A protein surface that mixes greasy side chains with charges and exposed strand backbone poses a threefold problem: a partner must cover the first, complement the second and hydrogen-bond to the third. Such a site lay on an mRNA interferase from unclassified Mycoplasmatales, here paired with a nanobody. Every structure and effect on binding below was predicted by a computational model, not measured.

Target: MTEKLIRRGEVFWVDLPDSKGRELKEIHPCLVISNDRQNLFSPLITVMPITSLKAGDKIFPFQIFIQLKKESVILVDQIQTIDREKFLDRIAKVSEEIMEKVEKSLHITLSLKN

Starting nanobody: EVQLVESGGGLVEAGGSLRLSCVASGLTSDITAMAWFRQVPGQEREFVSHIIFYGGSTYYADSVKGRFTISRDNAKNAMYLQMNELKPDDTAVYYCAAGEVILTDSRPVVEYDFWGQGTQVTVSS

This is the structural model for those sequences.
């Protein structure tokens, strides 16, 4: 039993499902956005994928720039709920500033009222 | 308990090389980077280099770029600092450190919570 503690604001390698359900799925860095009560008690964790920027890529308003090994963006509009068993190694956590940007972008993306 | 043990320090002539080792035990999953710092008595500890476990990214202080190389062996839980073209100004106690990476929109910040006891490096002219 090697269950990992998963907390909001942490970045993990996650084995993301695809539409084909392929057995060897592409693992991605993902930011945990679900609250820590859900993270503690639910088998399901809500995440946003992080993807690398290529030369010439533009950053859309709902994407949040973040520096990993490569220049990357948090895909705020690609929210997924993933079984905790799909979580692999912890990479890092993000700064409070980054989380504030993510939260603001969520309000816009989901048309949430203050 | 997290423990960091440095080795490989010593006396070397200017222009020479040394390889420092840091063996880690008890690392928890929230420890995601390791680093070398150095300190001359009476001065604050100076960052030398770090390696981030994710992707193996390395960063160096300007004063050591091109001369020092940090590396990590995951199987041995060991980190190394290859120090080439040593100068008298490199004389210091070298500390191994470990901590949690915080990602930002620029250079990552590491909160180093764990430190070794240090190994002396002395570079004679």
């Amino acid at each position: 039993m090697t269950e990992k503690l998963i907390r909001r604001g942490e970045v993990f390698w996650v084995d993301l499902p695809d539409s084909k359900g392929r057995e060897l799925k592409e693992i991605h860095p993902c930011l945990v956005i679900s609250n820590d009560r859900q993270n503690l008690f639910s088998p399901l964790i809500t995440v946003m994928p992080i993807t690398s920027l290529k030369a010439g890529d533009k950053i859309f308003p709902f994407q949040i720039f973040i520096q990993l090994k490569k220049e990357s963006v948090i895909l705020v509009d690609q929210i997924q709920t993933i079984d905790r068993e799909k979580f692999l190694d912890r990479i890092a956590k993000v700064s409070e500033e980054i989380m504030e940007k993510v939260e603001k972008s969520l309000h816009i993306t989901l048309s949430l009222k203050n | 308990e997290v423990q960091l043990v440095e080795s490989g320090g010593g006396l070397v002539e200017a222009g020479g090389s040394l390889r420092l080792s840091c063996v880690a035990s008890g690392l928890t999953s929230d420890i995601t980077a390791m680093a070398w710092f150095r300190q001359v008595p009476g001065q604050e500890r100076e960052f030398v280099s770090h390696i981030i476990f994710y992707g193996g990214s390395t960063y160096y202080a300007d004063s050591v770029k091109g001369r020092f190389t940090i590396s990590r062996d995951n199987a041995k839980n060991a980190m190394y600092l290859q120090m080439n073209e040593l100068k008298p100004d490199d004389t210091a106690v070298y500390y191994c450190a470990a901590g949690e990476v915080i990602l930002t929109d620029s250079r990552p910040v590491v909160e180093y919570d764990f430190w070794g006891q240090g190994t002396q490096v002395t570079v004679s002219s």

Numbering is sequential along each chain, following no antibody scheme. All mutations were in the nanobody, each made on the current lead, initially the starting design.

## Candidate 1: three loops

Threonine 32 to tyrosine, tyrosine 54 to phenylalanine, serine 57 to arginine and leucine 103 to isoleucine came together. On the target, Thr32 had touched Ile91, Tyr54 Trp13 and Ile91, and Ser57 barely Lys69. Leu103, in CDR3, had nestled among target Val11, Ile66, Leu68, Ala92 and Val94, its backbone hydrogen-bonded to Lys93 and Ser95. The calculation strongly disfavored the candidate. No reliable pose emerged, leaving the cause open.

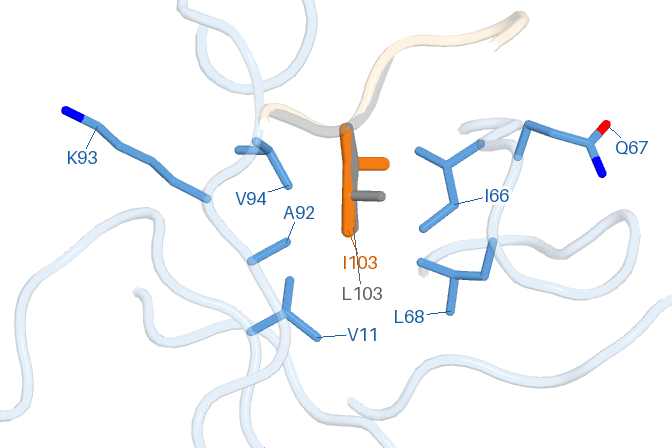
Leucine 103 to isoleucine, old side chain gray and new orange, with target residues including Val11, Ile66 and Leu68 in blue. The close-ups each come from a single predicted structure, whose polar contacts are dashed; some don't hold up in repeat predictions, and the text doesn't count them.

## Candidate 2: positions 54, 101 and 103

Tyrosine 54 to serine and leucine 103 to isoleucine accompanied valine 101 to threonine. Val101 had rested on target Ala92, pairing backbones with Lys93. This set was strongly disfavored and could not be placed confidently. Two nonpolar contacts had been given polar replacements, a plausible cost.

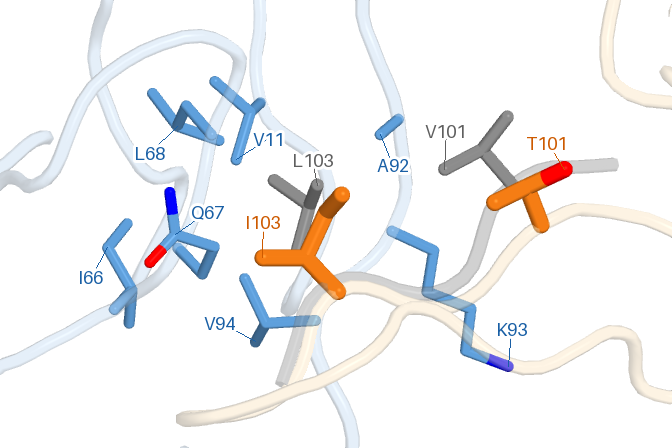
Leucine 103 to isoleucine and valine 101 to threonine, near target Ala92, Lys93 and Val94.

## Candidate 3: positions 55, 103 and 104

Glycine 55 to leucine, leucine 103 to valine and threonine 104 to valine were combined. The backbones of Gly55 and Thr104 had bonded to target Lys69 and Gln67, respectively. The calculation disfavored the result, and its pose was uncertain. Valine may have been too short for Leu103's hydrophobic pocket.

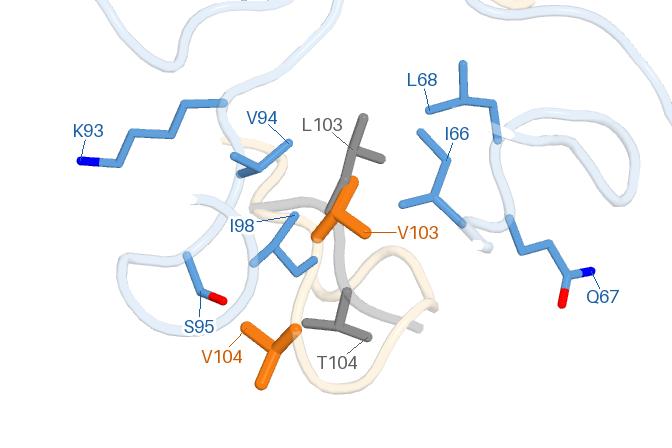
Leucine 103 to valine and threonine 104 to valine, beside target Ile66, Gln67 and Leu68.

## Candidate 4: position 29

Serine 29 to arginine changed a CDR1 residue that had hydrogen-bonded to target Arg90. It was favored by the calculation and became the current lead. Arg29 formed a salt bridge with target Glu10, lay against Leu5 and bonded to its backbone. The nanobody's Asp30 gained a salt bridge to target Arg90, though it also neared Glu10, and Val101 lost its backbone bond. Arginine's reach and charge pairing apparently outweighed its proximity to target Arg7 and Arg90.

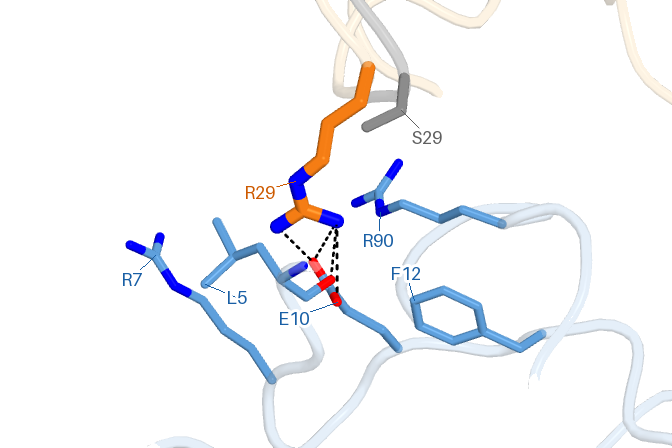
Serine 29 to arginine, among target Leu5, Arg7, Glu10 and Arg90.

## Candidate 5: position 105

Aspartate 105 to glycine removed a salt bridge partner of target Lys101. The calculation was indifferent, and the lead stood. Glycine only brushed target Phe65, Ile66, Gln67 and Ile98. The bridge seemed dispensable, perhaps because forming such pairs costs water of hydration.

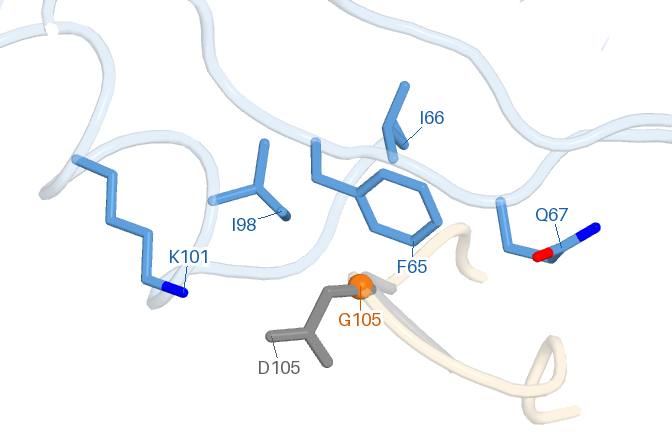
Aspartate 105 to glycine, near target Phe65 and Lys101.

## Candidate 6: CDR1 and CDR3

Arginine 29 to aspartate, leucine 103 to valine, threonine 104 to isoleucine and valine 110 to proline altered the partner of target Glu10, two backbone-paired residues and one without steady contact. They were heavily disfavored, with no dependable pose. Charge reversal beside Glu10 and an underfilled pocket were both plausible causes.

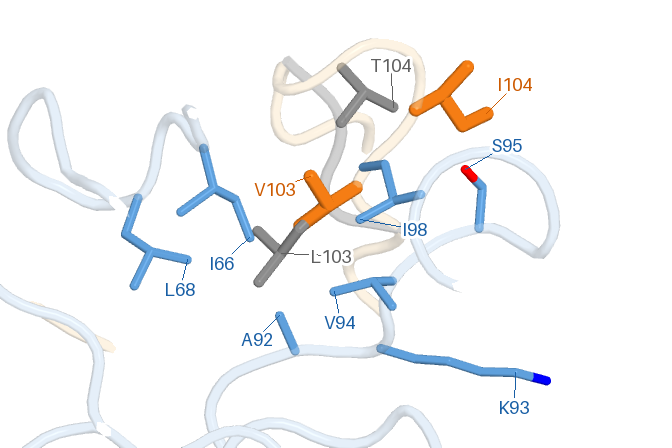
Leucine 103 to valine and threonine 104 to isoleucine, near target Ile66, Leu68 and Val94.

## Candidate 7: within CDR3

Glutamate 100 to glutamine, leucine 103 to tyrosine and aspartate 105 to threonine were tried together. Glu100 had formed salt bridges with target Arg90 and Lys93, and Asp105 with Lys101. The calculation strongly disfavored them and settled on no pose. Tyrosine may have overfilled the pocket, while glutamine could not offer charge pairing.

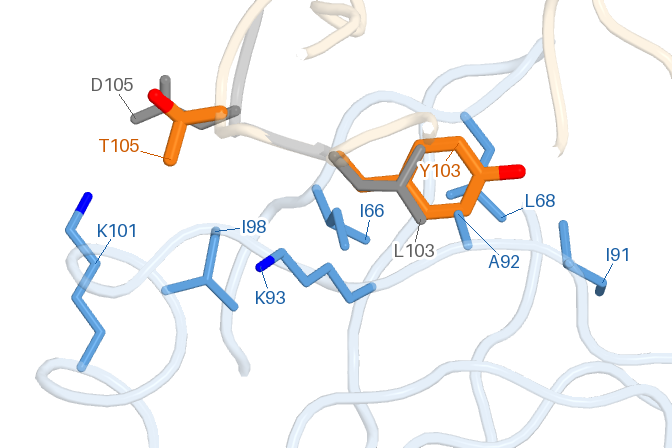
Leucine 103 to tyrosine and aspartate 105 to threonine, with target Ile66, Leu68 and Lys101.

## Candidate 8: within CDR1

Arginine 29 to asparagine, aspartate 30 to tryptophan and threonine 32 to valine replaced the partners of target Glu10 and Arg90, plus a residue grazing Ile91. The trio was sharply disfavored and lacked a credible pose. Removing both complementary charges may have unmoored the loop.

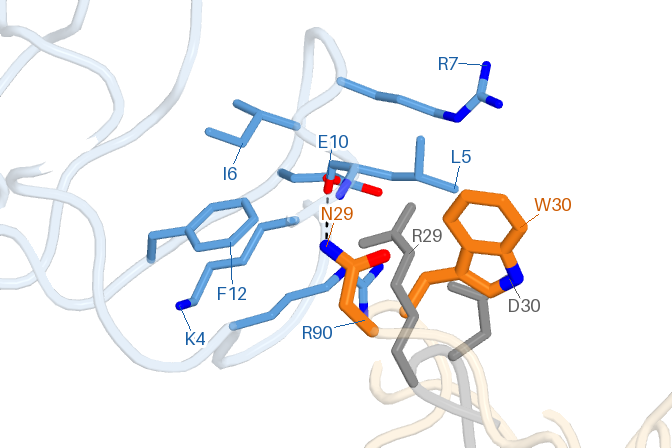
Arginine 29 to asparagine and aspartate 30 to tryptophan, near target Glu10 and Arg90.

## Candidate 9: positions 57 and 102 to 104

Serine 57 to leucine, isoleucine 102 to phenylalanine, leucine 103 to valine and threonine 104 to isoleucine came next. Ile102 had leaned on target Lys93 and Ser95, beside the backbone-paired Leu103 and Thr104. Strongly disfavored, this candidate had no trustworthy pose. Reshaping three consecutive residues may have disturbed their strand-like pairing.

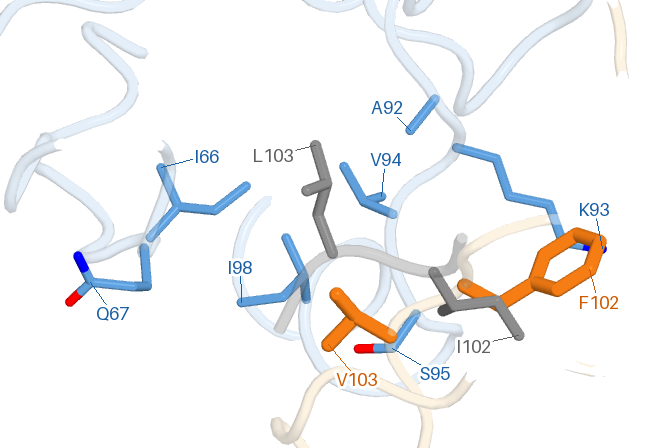
Leucine 103 to valine and isoleucine 102 to phenylalanine, overlaid on the earlier pose near target Lys93 and Ser95.

## Candidate 10: positions 29, 54, 57 and 102

Arginine 29 to serine, tyrosine 54 to aspartate, serine 57 to lysine and isoleucine 102 to leucine affected contacts with target Glu10, Trp13, Lys69 and Lys93, respectively. The calculation strongly disfavored the set, leaving its placement unresolved. Serine 29 had allowed a pose originally, so suspicion also fell on an acid facing nonpolar residues and a lysine facing lysine.

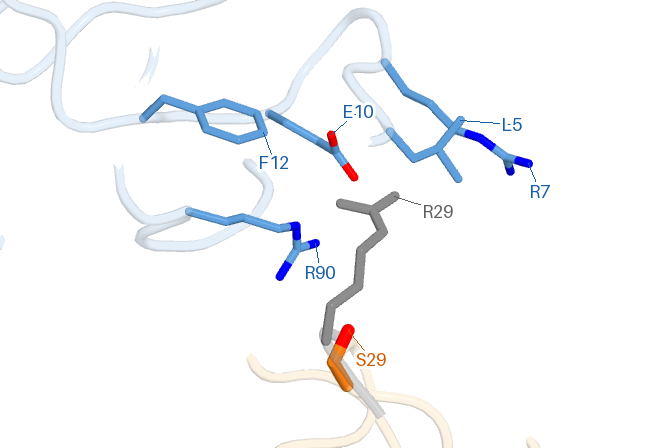
Arginine 29 to serine, with target Leu5, Glu10 and Arg90.

## Candidate 11: positions 30, 55, 102 and 103

Aspartate 30 to tyrosine, glycine 55 to serine, isoleucine 102 to tryptophan and leucine 103 to aspartate changed residues facing target Arg90, Lys69, Ser95 and the pocket, respectively. This combination was heavily disfavored and yielded no convincing pose. Burying a carboxylate among hydrocarbons is costly, making Asp103 a likely contributor.

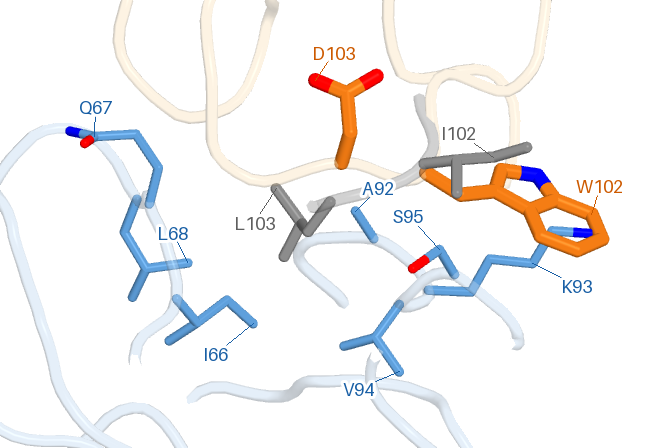
Leucine 103 to aspartate and isoleucine 102 to tryptophan, overlaid on the earlier pose near target Ile66, Leu68 and Lys93.

## Candidate 12: positions 54, 101 and 105

Tyrosine 54 to phenylalanine, valine 101 to isoleucine and aspartate 105 to asparagine modified the partners of target Trp13 and Ile91, of Ala92, and of Lys101. The calculation disfavored them. Phe54 and Ile101 kept their contacts, while Asn105 exchanged the salt bridge for contact with target Phe65. Since glycine had shed that bridge harmlessly, the contacts offered no clear explanation.

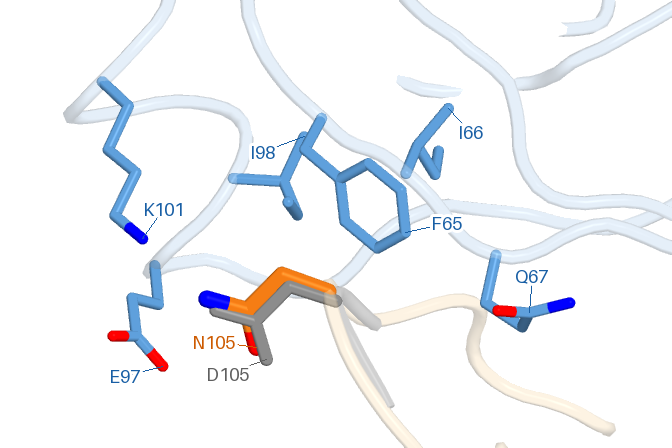
Aspartate 105 to asparagine, beside target Phe65 and Lys101.

## Candidate 13: methionine at 54

Tyrosine 54 to methionine replaced the CDR2 ring lying against target Trp13 and Ile91. It was disfavored. Methionine retained only Ile91, and the nanobody's Val101 lost contact with target Ala92. A flexible chain probably covered this patch less well than a flat ring.

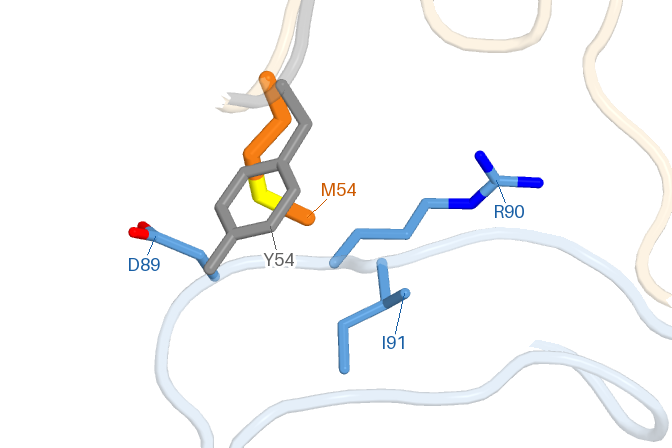
Tyrosine 54 to methionine, the old binder overlaid on the new pose, near target Asp89, Arg90 and Ile91.

## Candidate 14: phenylalanine at 54

Tyrosine 54 to phenylalanine, alone, removed just the hydroxyl from that ring. The calculation had no real preference, so the lead was kept. Contacts with target Trp13 and Ile91 survived, suggesting that the ring mattered more than its hydroxyl.

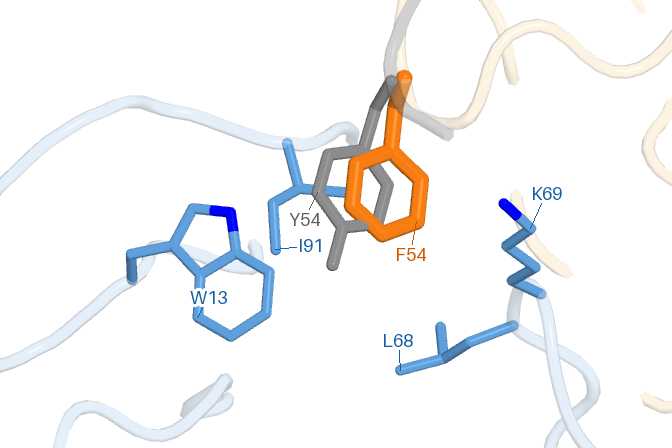
Tyrosine 54 to phenylalanine, with target Trp13 and Ile91.

## Candidate 15: positions 32, 55, 57 and 106

Threonine 32 to glutamine, glycine 55 to methionine, serine 57 to isoleucine and serine 106 to alanine involved only glancing contacts: Thr32 with target Arg90 and Ile91, Gly55 and Ser57 with Lys69, and Ser106 with Gln67. Favored by the calculation, this became the current lead. Met55 settled against target Trp13 and Lys69, and Ile57 against Lys69, while Gln32 and Ala106 remained marginal. Val101 regained its backbone bond, and Leu103 lost contact with target Leu68. Covering lysine's hydrocarbon stem may have helped, though no mutation was isolated.

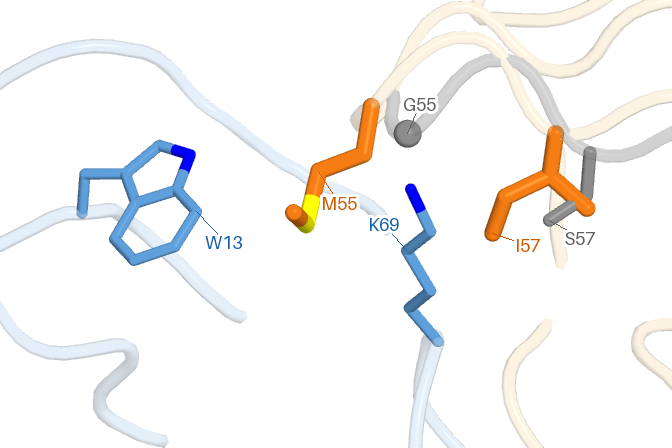
Glycine 55 to methionine and serine 57 to isoleucine, beside target Trp13 and Lys69.

## Candidate 16: positions 54, 56 and 105

Tyrosine 54 to phenylalanine, glycine 56 to aspartate and aspartate 105 to glycine followed. Tyr54 had touched target Trp13, Leu68 and Ile91, and Gly56 nothing steadily; Asp105 had contacted Phe65 and Lys101 while lying near acidic Glu97. The calculation favored the trio, which was carried forward. Phe54 kept Leu68 and Ile91, and Asp56 and Gly105 touched little. Gln32 now bonded to the backbone of target Arg90 and rested on Ile91, and Met55's backbone bonded to Lys69. Two of these mutations had been neutral alone on an earlier lead, so the gain might reflect Asp56, relief of repulsion from Glu97, or the combination.

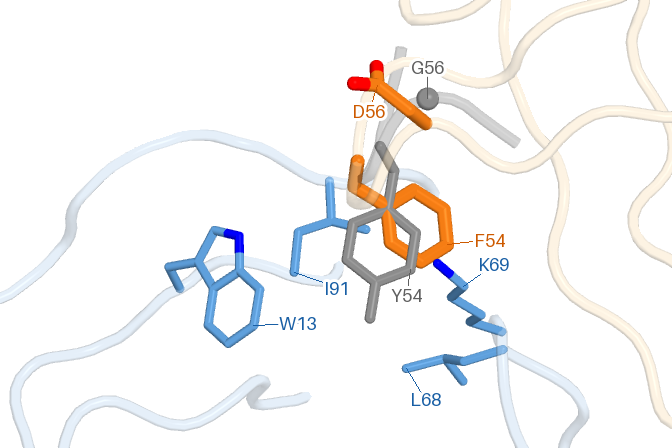
Tyrosine 54 to phenylalanine and glycine 56 to aspartate, near target Leu68, Lys69 and Ile91.

## Candidate 17: CDR2 and CDR3

Phenylalanine 54 to leucine, isoleucine 57 to tyrosine, glycine 105 to phenylalanine and alanine 106 to histidine changed the partners of target Leu68, Ile91 and Lys69, plus two residues skimming Gln67. The candidate was disfavored. Phe105 gained contacts with target Phe65, Glu97, Ile98 and Lys101, but Leu54 moved to Asp89 and a backbone bond with Trp13, and Met55 left Lys69. The rearranged CDR2 may have cost more than the added packing returned.

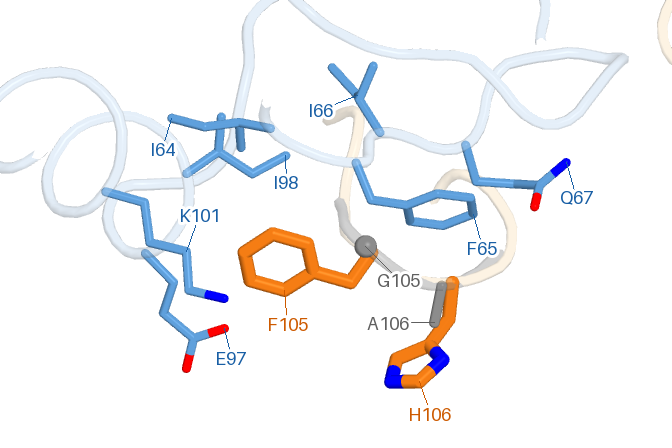
Glycine 105 to phenylalanine and alanine 106 to histidine, near target Phe65, Gln67 and Ile98.

## Candidate 18: positions 29, 32, 57 and 106

Arginine 29 to serine, glutamine 32 to threonine, isoleucine 57 to serine and alanine 106 to serine restored starting residues opposite target Glu10, Arg90, Lys69 and Gln67, respectively. The calculation disfavored the reversion. All four touched little or nothing, and Asp30 lost its bridge to target Arg90. The shorter side chains at 29, 32 and 57 apparently lacked reach.

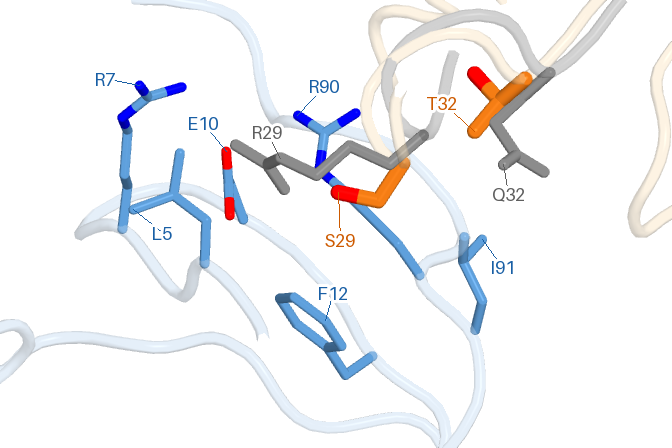
Arginine 29 to serine and glutamine 32 to threonine, with target Glu10, Arg90 and Ile91.

## Candidate 19: positions 29, 32 and 55

Arginine 29 to serine, glutamine 32 to asparagine and methionine 55 to glycine shortened the partners of target Glu10, Arg90 and Lys69. They were strongly disfavored. The pose shifted, and although Asn32 bonded to the backbone of target Ile91, Asp30's salt bridge and Val101's backbone bond disappeared. Weakening CDR1 and CDR2 together probably let the nanobody slip.

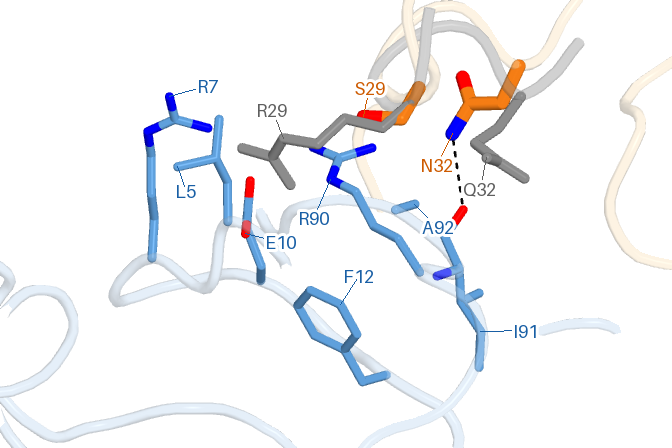
Arginine 29 to serine and glutamine 32 to asparagine, near target Glu10, Arg90 and Ile91.

## The resulting design

Candidate 16 was the best overall, carrying Arg29, Gln32, Phe54, Met55, Asp56, Ile57, Gly105 and Ala106. The calculation strongly favored it over the start, although its predicted interface was only moderately confident.

Final nanobody: EVQLVESGGGLVEAGGSLRLSCVASGLTRDIQAMAWFRQVPGQEREFVSHIIFFMDITYYADSVKGRFTISRDNAKNAMYLQMNELKPDDTAVYYCAAGEVILTGARPVVEYDFWGQGTQVTVSS

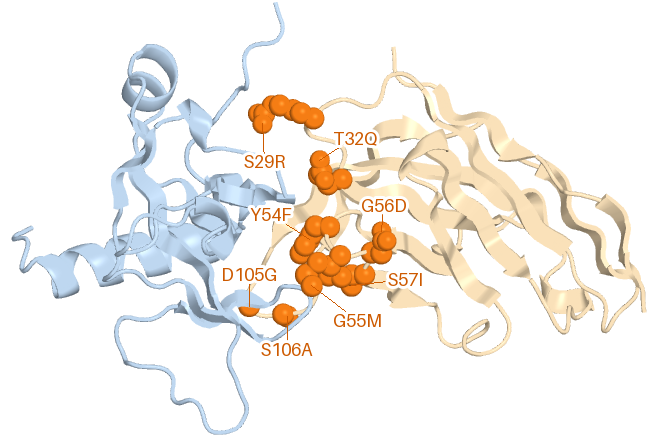
The final complex, target pale blue and nanobody pale orange, with side chains differing from the start as orange spheres.

The predictions favored a binder whose residues 101 to 104 paired backbones with target Gln67, Lys93 and Ser95, with leucine at 103 filling the hydrophobic pocket. Every candidate replacing that leucine was disfavored, though none changed it alone. They also favored arginine at 29 reaching target Glu10, the only single mutation that improved predicted binding, with Asp30 and Glu100 answering target Arg90 and Lys93.

An aromatic ring suited position 54, over target Ile91. Nonpolar side chains at 55 and 57 against target Lys69, and glutamine at 32, were favored as a group, while position 105 needed no charge. The predictions argued against reshaping the 102 to 104 segment, stripping CDR1's charges, or giving up the ring at 54.